The target is molybdopterin-guanine dinucleotide biosynthesis protein A from Pseudomonadota.

Target sequence: MAKTVGIHVEMALGVVVRKQPGVTRWAKWNWTAVAVLPGASAAEWSVLRHEGGATEYHAATLPLTLWASDTDAYLANLSDHIPSIYVILRATDSGDIPMEVAVVTASPFEGQDYADTGEEIVEKVPMPDGLVAWVRDFAQAHHQEDPFVKRRRDMARIDQHEDGKGDARIRQDSDVYRAPRRVVQ

Starting minibinder: MEEDEELLSKEEFLEIAQSYIDSLEEKLEEILERKGESSNAKYYEYLLESSKGFLEYFPKNPSYASRESLRQYLSFFGDMEADFDYELERLKEE

Computed backbone of the complex, before any changes:
Amino acid sequence: MAKTVGIHVEMALGVVVRKQPGVTRWAKWNWTAVAVLPGASAAEWSVLRHEGGATEYHAATLPLTLWASDTDAYLANLSDHIPSIYVILRATDSGDIPMEVAVVTASPFEGQDYADTGEEIVEKVPMPDGLVAWVRDFAQAHHQEDPFVKRRRDMARIDQHEDGKGDARIRQDSDVYRAPRRVVQ
Amino acid sequence: MEEDEELLSKEEFLEIAQSYIDSLEEKLEEILERKGESSNAKYYEYLLESSKGFLEYFPKNPSYASRESLRQYLSFFGDMEADFDYELERLKEE
Repeated sequence: MAKTVGIHVEMALGVVVRKQPGVTRWAKWNWTAVAVLPGASAAEWSVLRHEGGATEYHAATLPLTLWASDTDAYLANLSDHIPSIYVILRATDSGDIPMEVAVVTASPFEGQDYADTGEEIVEKVPMPDGLVAWVRDFAQAHHQEDPFVKRRRDMARIDQHEDGKGDARIRQDSDVYRAPRRVVQ
Repeated sequence: MEEDEELLSKEEFLEIAQSYIDSLEEKLEEILERKGESSNAKYYEYLLESSKGFLEYFPKNPSYASRESLRQYLSFFGDMEADFDYELERLKEE
């Protein structure tokens, strides 16, 4: 049962999917989630641009919902090298667009749950820096972990690294949909 | 170096963000004026729309203890500006 009760905030989050052909015959040209657009308006596979043999779509805009009960998940995400949104893609029977964007979440635990079923494609898309700040503000405002246990954990586990390898079924993609950044001086 | 101790009010922060939005609107207008079959104007319209929509969510707490927090919130708009500048340069080259 999806969550319907509890303290939460919500942001409309656009999802950009890139369609590109492969470079070799056995490389699958594929549909890849490449970016998220905080605050985007509604869309249903609107073409955004064509770049080189690739087409980028505003595939959907979905609610990104943060729940106060899940702040440990959001903090885990924010501790990663690249804080990310997990985009869940589900196959459809439509001919031209073979998938739908089913879920966006900031929870790596939810992302792992979807990956464990093996039924959907789970992709990580980097959070824009503003979205990172938005998620952090919510998580810090609502996280209620026992402070003394947290301090003791930090003391006891200095330089211990858990074997928290990413699931190979969760694809990571760099932000390649944008034009090269101009260096700000 | 940025000053860690400098704080911005909510009004100052929103003013800077709105300045980015105004700049993006001017750049979009220029992209639309130079429209060609190769201009990806719809993409830039969506980027501007996203930037405006994001402003509603942001910031939750306008009192910032450091320039790092400010940079992180404003970096979103800077990235959008870079995308617009890239397109404007492409359009100049015909």

All structures and outcomes here are computed predictions, and real binding may differ.

The first round puts isoleucine in place of the binder's Tyr43 and alanine in place of Ser50, both in helix 3. The modelled interface deteriorates. Ile43 still meets target Leu48 and reaches Tyr177, but loses the backbone hydrogen bond to Leu48 and the contact with Arg49. Ala50 touches target Ala40 but has no hydroxyl to bond with the Pro38 backbone. Either loss could matter.

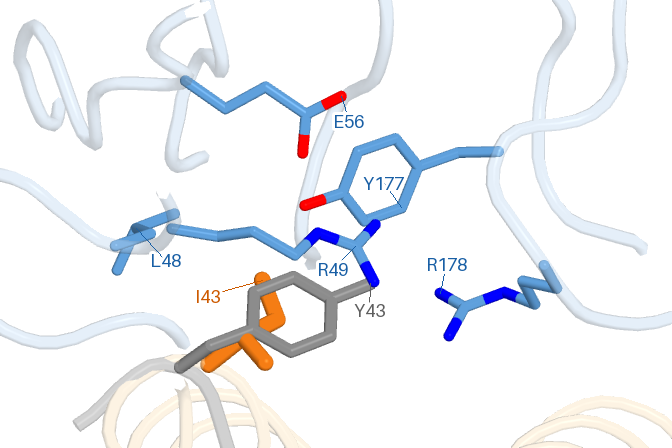
Isoleucine in place of Tyr43 near target Leu48, Arg49 and Tyr177, with the old side chain gray, the new one orange and target residues blue. Dashes in these pictures mark polar contacts in a single prediction; the description keeps to bonds found in a majority of the models.

With glutamate in place of both Tyr73 and Tyr86 in helix 4, the design ranks far worse and cannot be docked reliably. Tyr73 lies against target Ala133 and hydrogen-bonds to Asp137, which could repel a glutamate, while Tyr86 covers target Pro180.

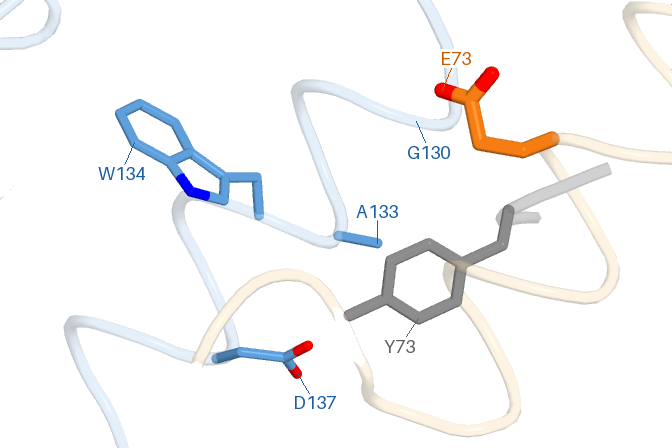
Glutamate in place of Tyr73, with target Ala133, Trp134 and Asp137.

Glutamine in place of loop residue Tyr64, with aspartate in place of Phe76 in helix 4, outperforms the start in silico. Neither residue at 64 holds a steady contact, so position 76 is the likelier cause. Phe76 rests on target Pro38, Pro128 and Gly130. Aspartate keeps Pro128, hydrogen-bonds to the backbone of Asp129 and Gly130, and forms a salt bridge with Arg178, apparently offsetting the like charge of Asp129. Binder Ser69 also gains a bond to target Arg136. This design becomes the current lead.

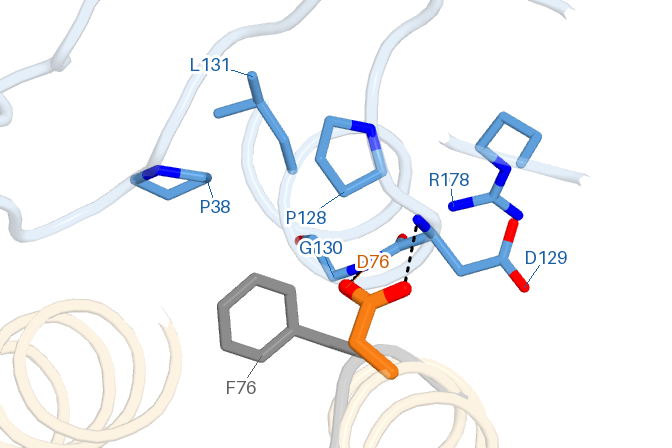
Aspartate in place of Phe76, with target Pro128, Asp129, Gly130 and Arg178.

Next come aspartate in place of Tyr57 in helix 3 and valine in place of Asp79 in helix 4. The pair is far inferior by the score, and its placement is uncertain. Tyr57 covers target Met11 and bonds to the Ala12 backbone, a setting that may disfavor a charge. Removing Asp79 should ease repulsion from target Asp129, but no benefit shows.

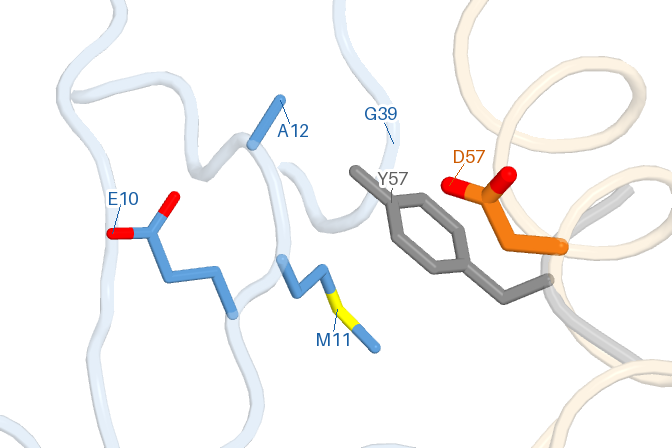
Aspartate in place of Tyr57, laid onto the earlier pose beside target Met11 and Ala12.

Methionine in place of Gln64 and tyrosine in place of Ser75 leave the ranking about the same. Met64 reaches from the loop to target Val9, while Tyr75 in helix 4 stays against target Asp129 without serine's hydrogen bond. That bond may be dispensable, or the changes may cancel. The current lead stands.

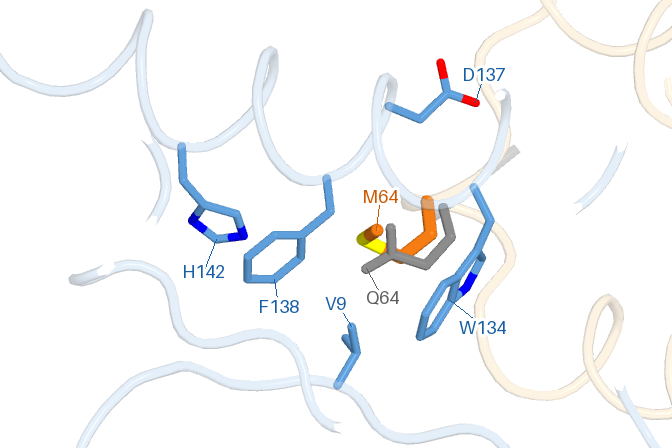
Methionine in place of Gln64, near target Val9 and Trp134.

A variant with tyrosine in place of Ser50 and lysine in place of Tyr73 underperforms heavily in silico, with no dependable binding position. Ser50 sits close against target Pro38 and Ala40, probably leaving little room for a ring. Lysine could pair with target Asp137, but lacks Tyr73's flat surface against Ala133 and Trp134.

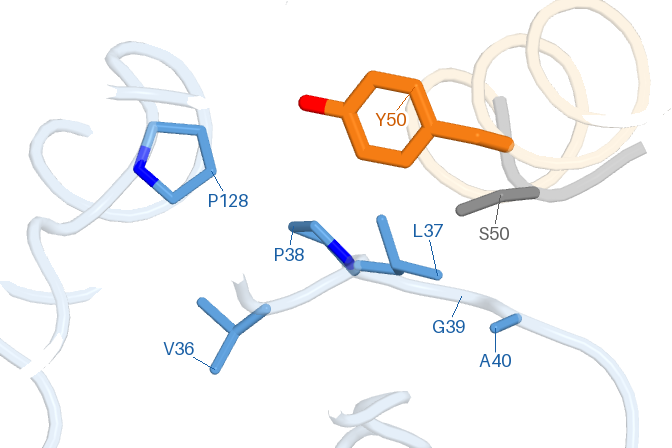
Tyrosine in place of Ser50, with target Pro38, Gly39 and Ala40.

Glutamate in place of Gly53 in helix 3, together with proline in place of Asp76, ranks far worse, and the complex is poorly defined. Gly53 skims target Gly39, where a side chain may crowd the backbone. Proline cannot supply Asp76's hydrogen bonds or its salt bridge to target Arg178, and may distort helix 4.

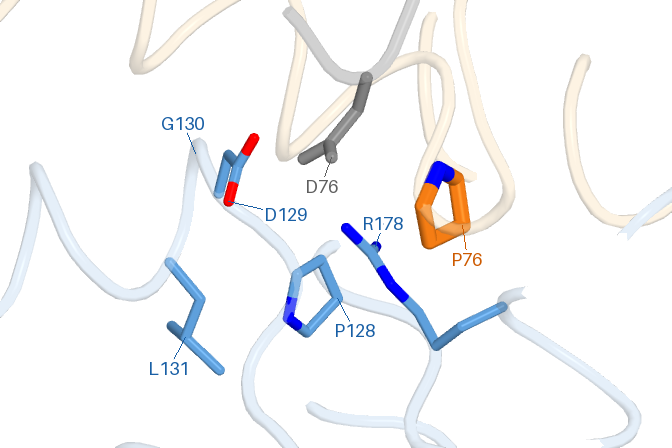
Proline in place of Asp76, laid onto the earlier pose beside target Asp129, Gly130 and Arg178.

Serine in place of Tyr57 and phenylalanine in place of Tyr86 rank about level with the current lead, which is kept. Ser57 only grazes target Met11 and loses the Ala12 bond, while Phe86 gives up an already faint contact with target Pro180. Neither tyrosine appears essential.

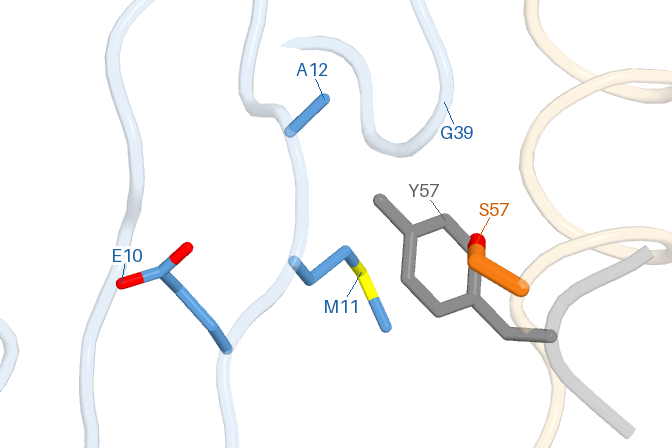
Serine in place of Tyr57, near target Met11 and Ala12.

With tyrosine in place of Gly53 and alanine in place of Tyr57, the modelled interface deteriorates sharply. Tyr53 reaches target Met11 and Gly39, and Ala57 only brushes Trp134. The binder shifts, separating its Ser50 from target Ala40 and its Phe54 from target Pro38. Since a small residue at 57 was tolerated before, bulk at 53 is the likelier problem.

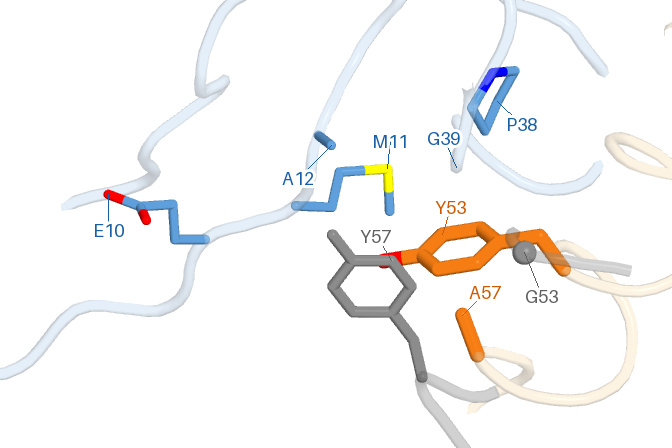
Alanine in place of Tyr57 and tyrosine in place of Gly53, with target Met11, Pro38 and Gly39.

The next round has tyrosine in place of Leu47 in helix 3 and glycine in place of Gln72 in helix 4, and ranks far worse. Tyr47 makes fuller contact with target Leu37, but glycine loses Gln72's bond to target Arg136 and most of its packing, and may loosen the helix. The binder moves, and its Tyr73 leaves target Ala133 and Trp134.

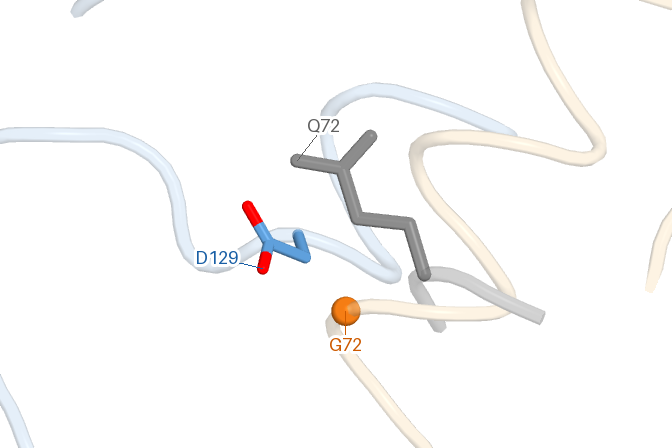
Glycine in place of Gln72 near target Asp129, with the old binder laid onto the new pose.

Leucine in place of Phe54 and glutamate in place of Tyr57, both in helix 3, are far inferior by the score. Phe54 spans target Met11, Pro38 and Gly130, a largely nonpolar patch that the smaller leucine hardly reaches. Glu57 keeps Met11 but loses the Ala12 bond, and brings negative charge toward target Glu10.

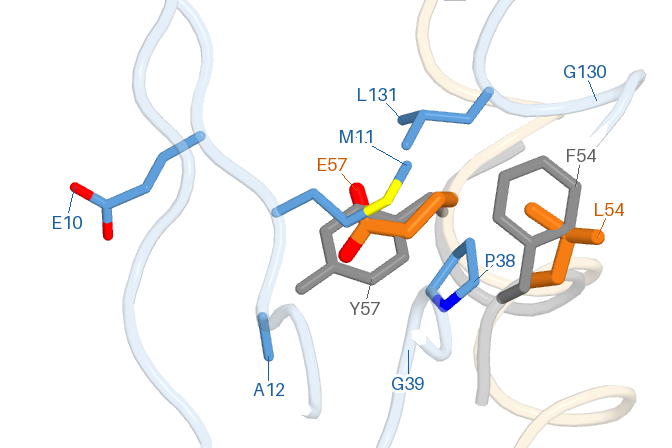
Leucine in place of Phe54 and glutamate in place of Tyr57, with target Glu10, Met11 and Pro38.

Tryptophan in place of Ser39 and phenylalanine in place of Tyr43, also in helix 3, underperform in silico. Ser39 lightly touches target Leu48, Arg49 and His50, whereas Trp39 finds no stable partner. Phe43 retains Leu48 and Arg49 but loses Tyr177. The binder repositions, gaining loop contacts with target Asp137 while its Gln72 loses target Ala133 and Arg136.

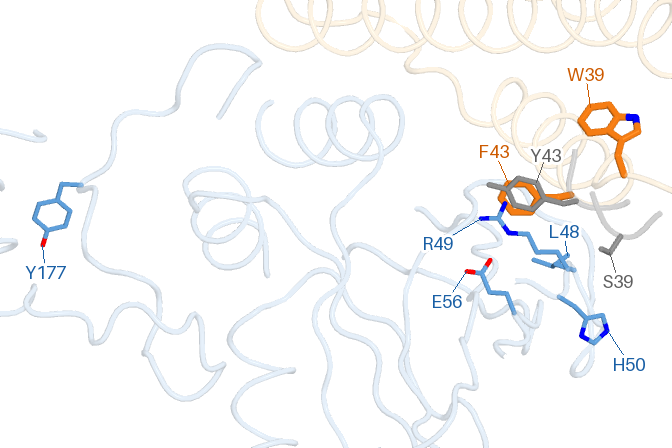
Phenylalanine in place of Tyr43 and tryptophan in place of Ser39, with target Leu48, Arg49 and His50.

Serine in place of Glu49, with lysine in place of Ser50, ranks far worse and yields no trustworthy docking. Glu49 makes only glancing contact with target Gly39, so suspicion falls on the long lysine, which replaces a small hydroxyl bonded to the target's Pro38 backbone.

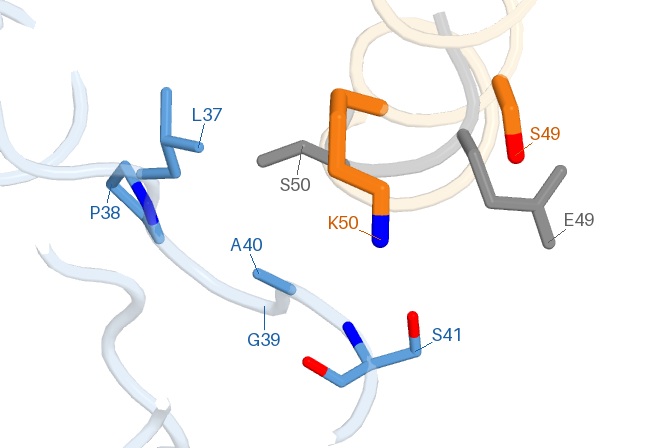
Lysine in place of Ser50 and serine in place of Glu49, along target Pro38, Gly39 and Ala40.

The modelled interface holds about steady with glutamine in place of Tyr57 and proline in place of loop residue Ala65. Gln57 only brushes the target around Met11, and position 65 stays at the fringe of target Asp137. Position 57 again accepts a neutral polar residue, and the current lead is unchanged.

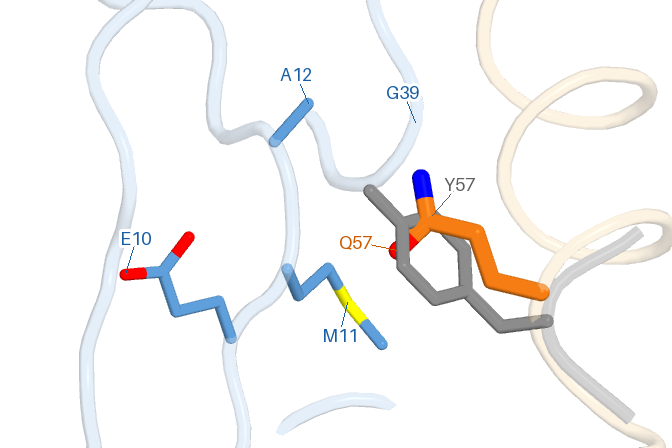
Glutamine in place of Tyr57, near target Glu10, Met11 and Ala12.

Glutamine in place of Ser69 and asparagine in place of Ser75, both in helix 4, underperform by a wide margin in silico. Ser69 bonds to both target Arg136 and Asp137. The longer glutamine keeps Arg136, but exchanges Asp137 for contacts with Asp129 and Val132. Asn75 loses target Asp129, and the binder slides, pulling its Gln72 and Tyr73 off target Ala133.

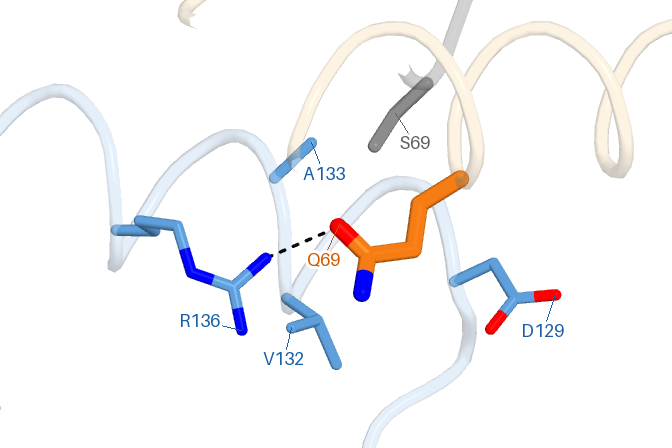
Glutamine in place of Ser69 near target Asp129, Val132 and Arg136, with the old binder laid onto the new pose.

With glutamine in place of Ser50 and phenylalanine in place of Asp79, the design is far inferior by the score and has no reliable placement. Glutamine can hydrogen-bond, but is probably too long for serine's spot against target Pro38. Removing the charge near target Asp129 again brings no rescue, though its own effect is not isolated.

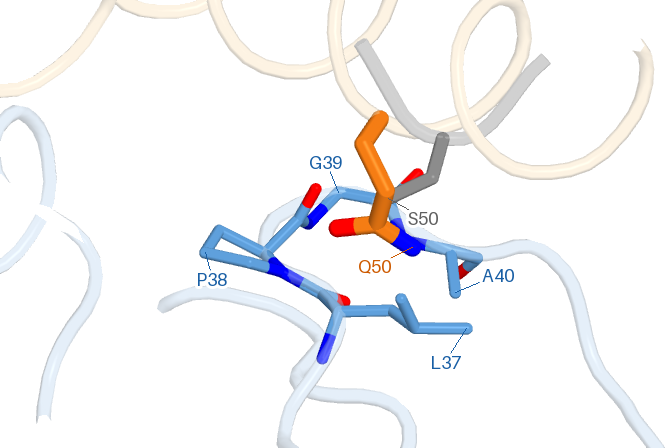
Glutamine in place of Ser50, laid onto the earlier pose beside target Pro38 and Ala40.

Arginine in place of Tyr43 and isoleucine in place of Phe54 make the modelled interface deteriorate greatly. Arg43 leaves target Leu48 and Arg49, possibly repelled by the latter, and only skims Val176 and Tyr177. Ile54 keeps target Gly130 but loses Met11 and Pro38. With both rings gone, the binder shifts and its Asp76 parts from target Pro128.

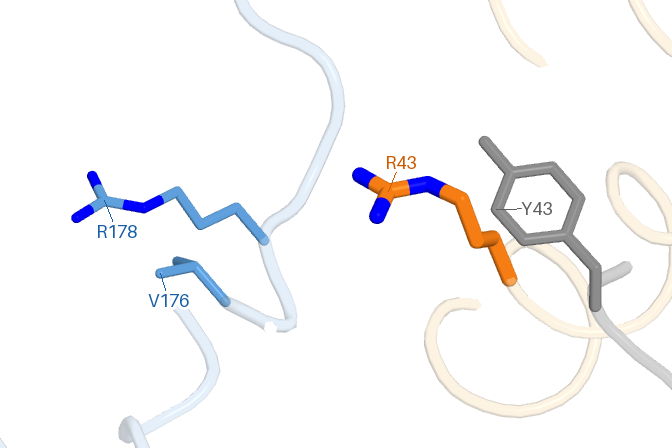
Arginine in place of Tyr43 near target Val176 and Arg178, with the old binder laid onto the new pose.

Tryptophan in place of Tyr57 and methionine in place of Ser75 rank better. The larger ring keeps target Met11, adds Trp134, and bonds to the backbone of Glu10 instead of Ala12. Met75 lies against target Asp129 without serine's hydrogen bond, and binder Phe54 loses target Gly130. The wider aromatic contact plausibly explains the gain, though neither mutation is tested alone. Both are carried forward.

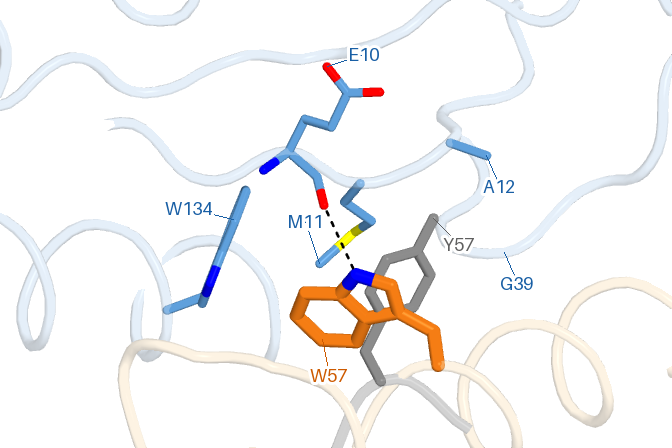
Tryptophan in place of Tyr57, with target Glu10, Met11 and Trp134.

This design, carrying Trp57, Gln64, Met75 and Asp76, is the best overall. It ranks far better than the start, and its interface is predicted with confidence.

Final sequence: MEEDEELLSKEEFLEIAQSYIDSLEEKLEEILERKGESSNAKYYEYLLESSKGFLEWFPKNPSQASRESLRQYLMDFGDMEADFDYELERLKEE

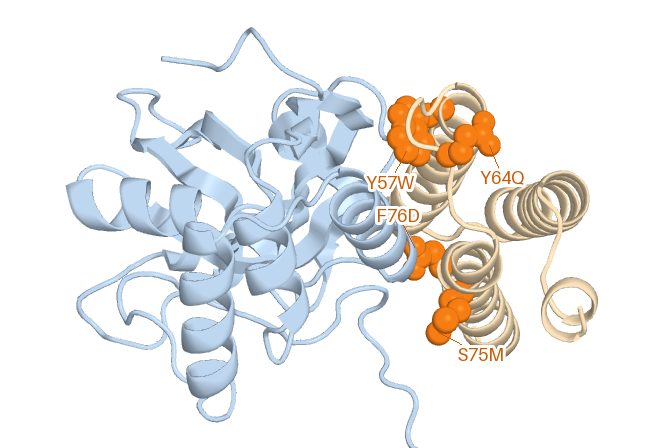
The final complex, with the target pale blue, the binder pale orange and side chains that differ from the start as orange spheres.

Although every mutation was judged as part of a pair, the predictions favor a consistent pattern. Helix 3 of the binder needs aromatic surface: Tyr43 and Tyr46 around target Leu48, Phe54 on target Met11 and Pro38, and preferably tryptophan at 57, reaching target Trp134. Between these rings, Ser50 and Gly53 are best kept small, where the helix passes close to the target loop from Pro38 to Ala40.

On helix 4, the predictions favor Ser69 and Gln72 as hydrogen-bond partners for target Arg136, with Ser69 also reaching Asp137, and Tyr73 against target Ala133 and Trp134. Aspartate suits position 76, bonding to the backbone of target Asp129 and Gly130, while Asp83 provides the final design's salt bridge to target Arg178. Positions 64, 65, 75 and 86 allow some variation. The predictions argue against bulk at 50 or 53, aliphatic replacements for Phe54, acids at 57, charges at 43 or 73, and glycine or proline at the contact positions of helix 4.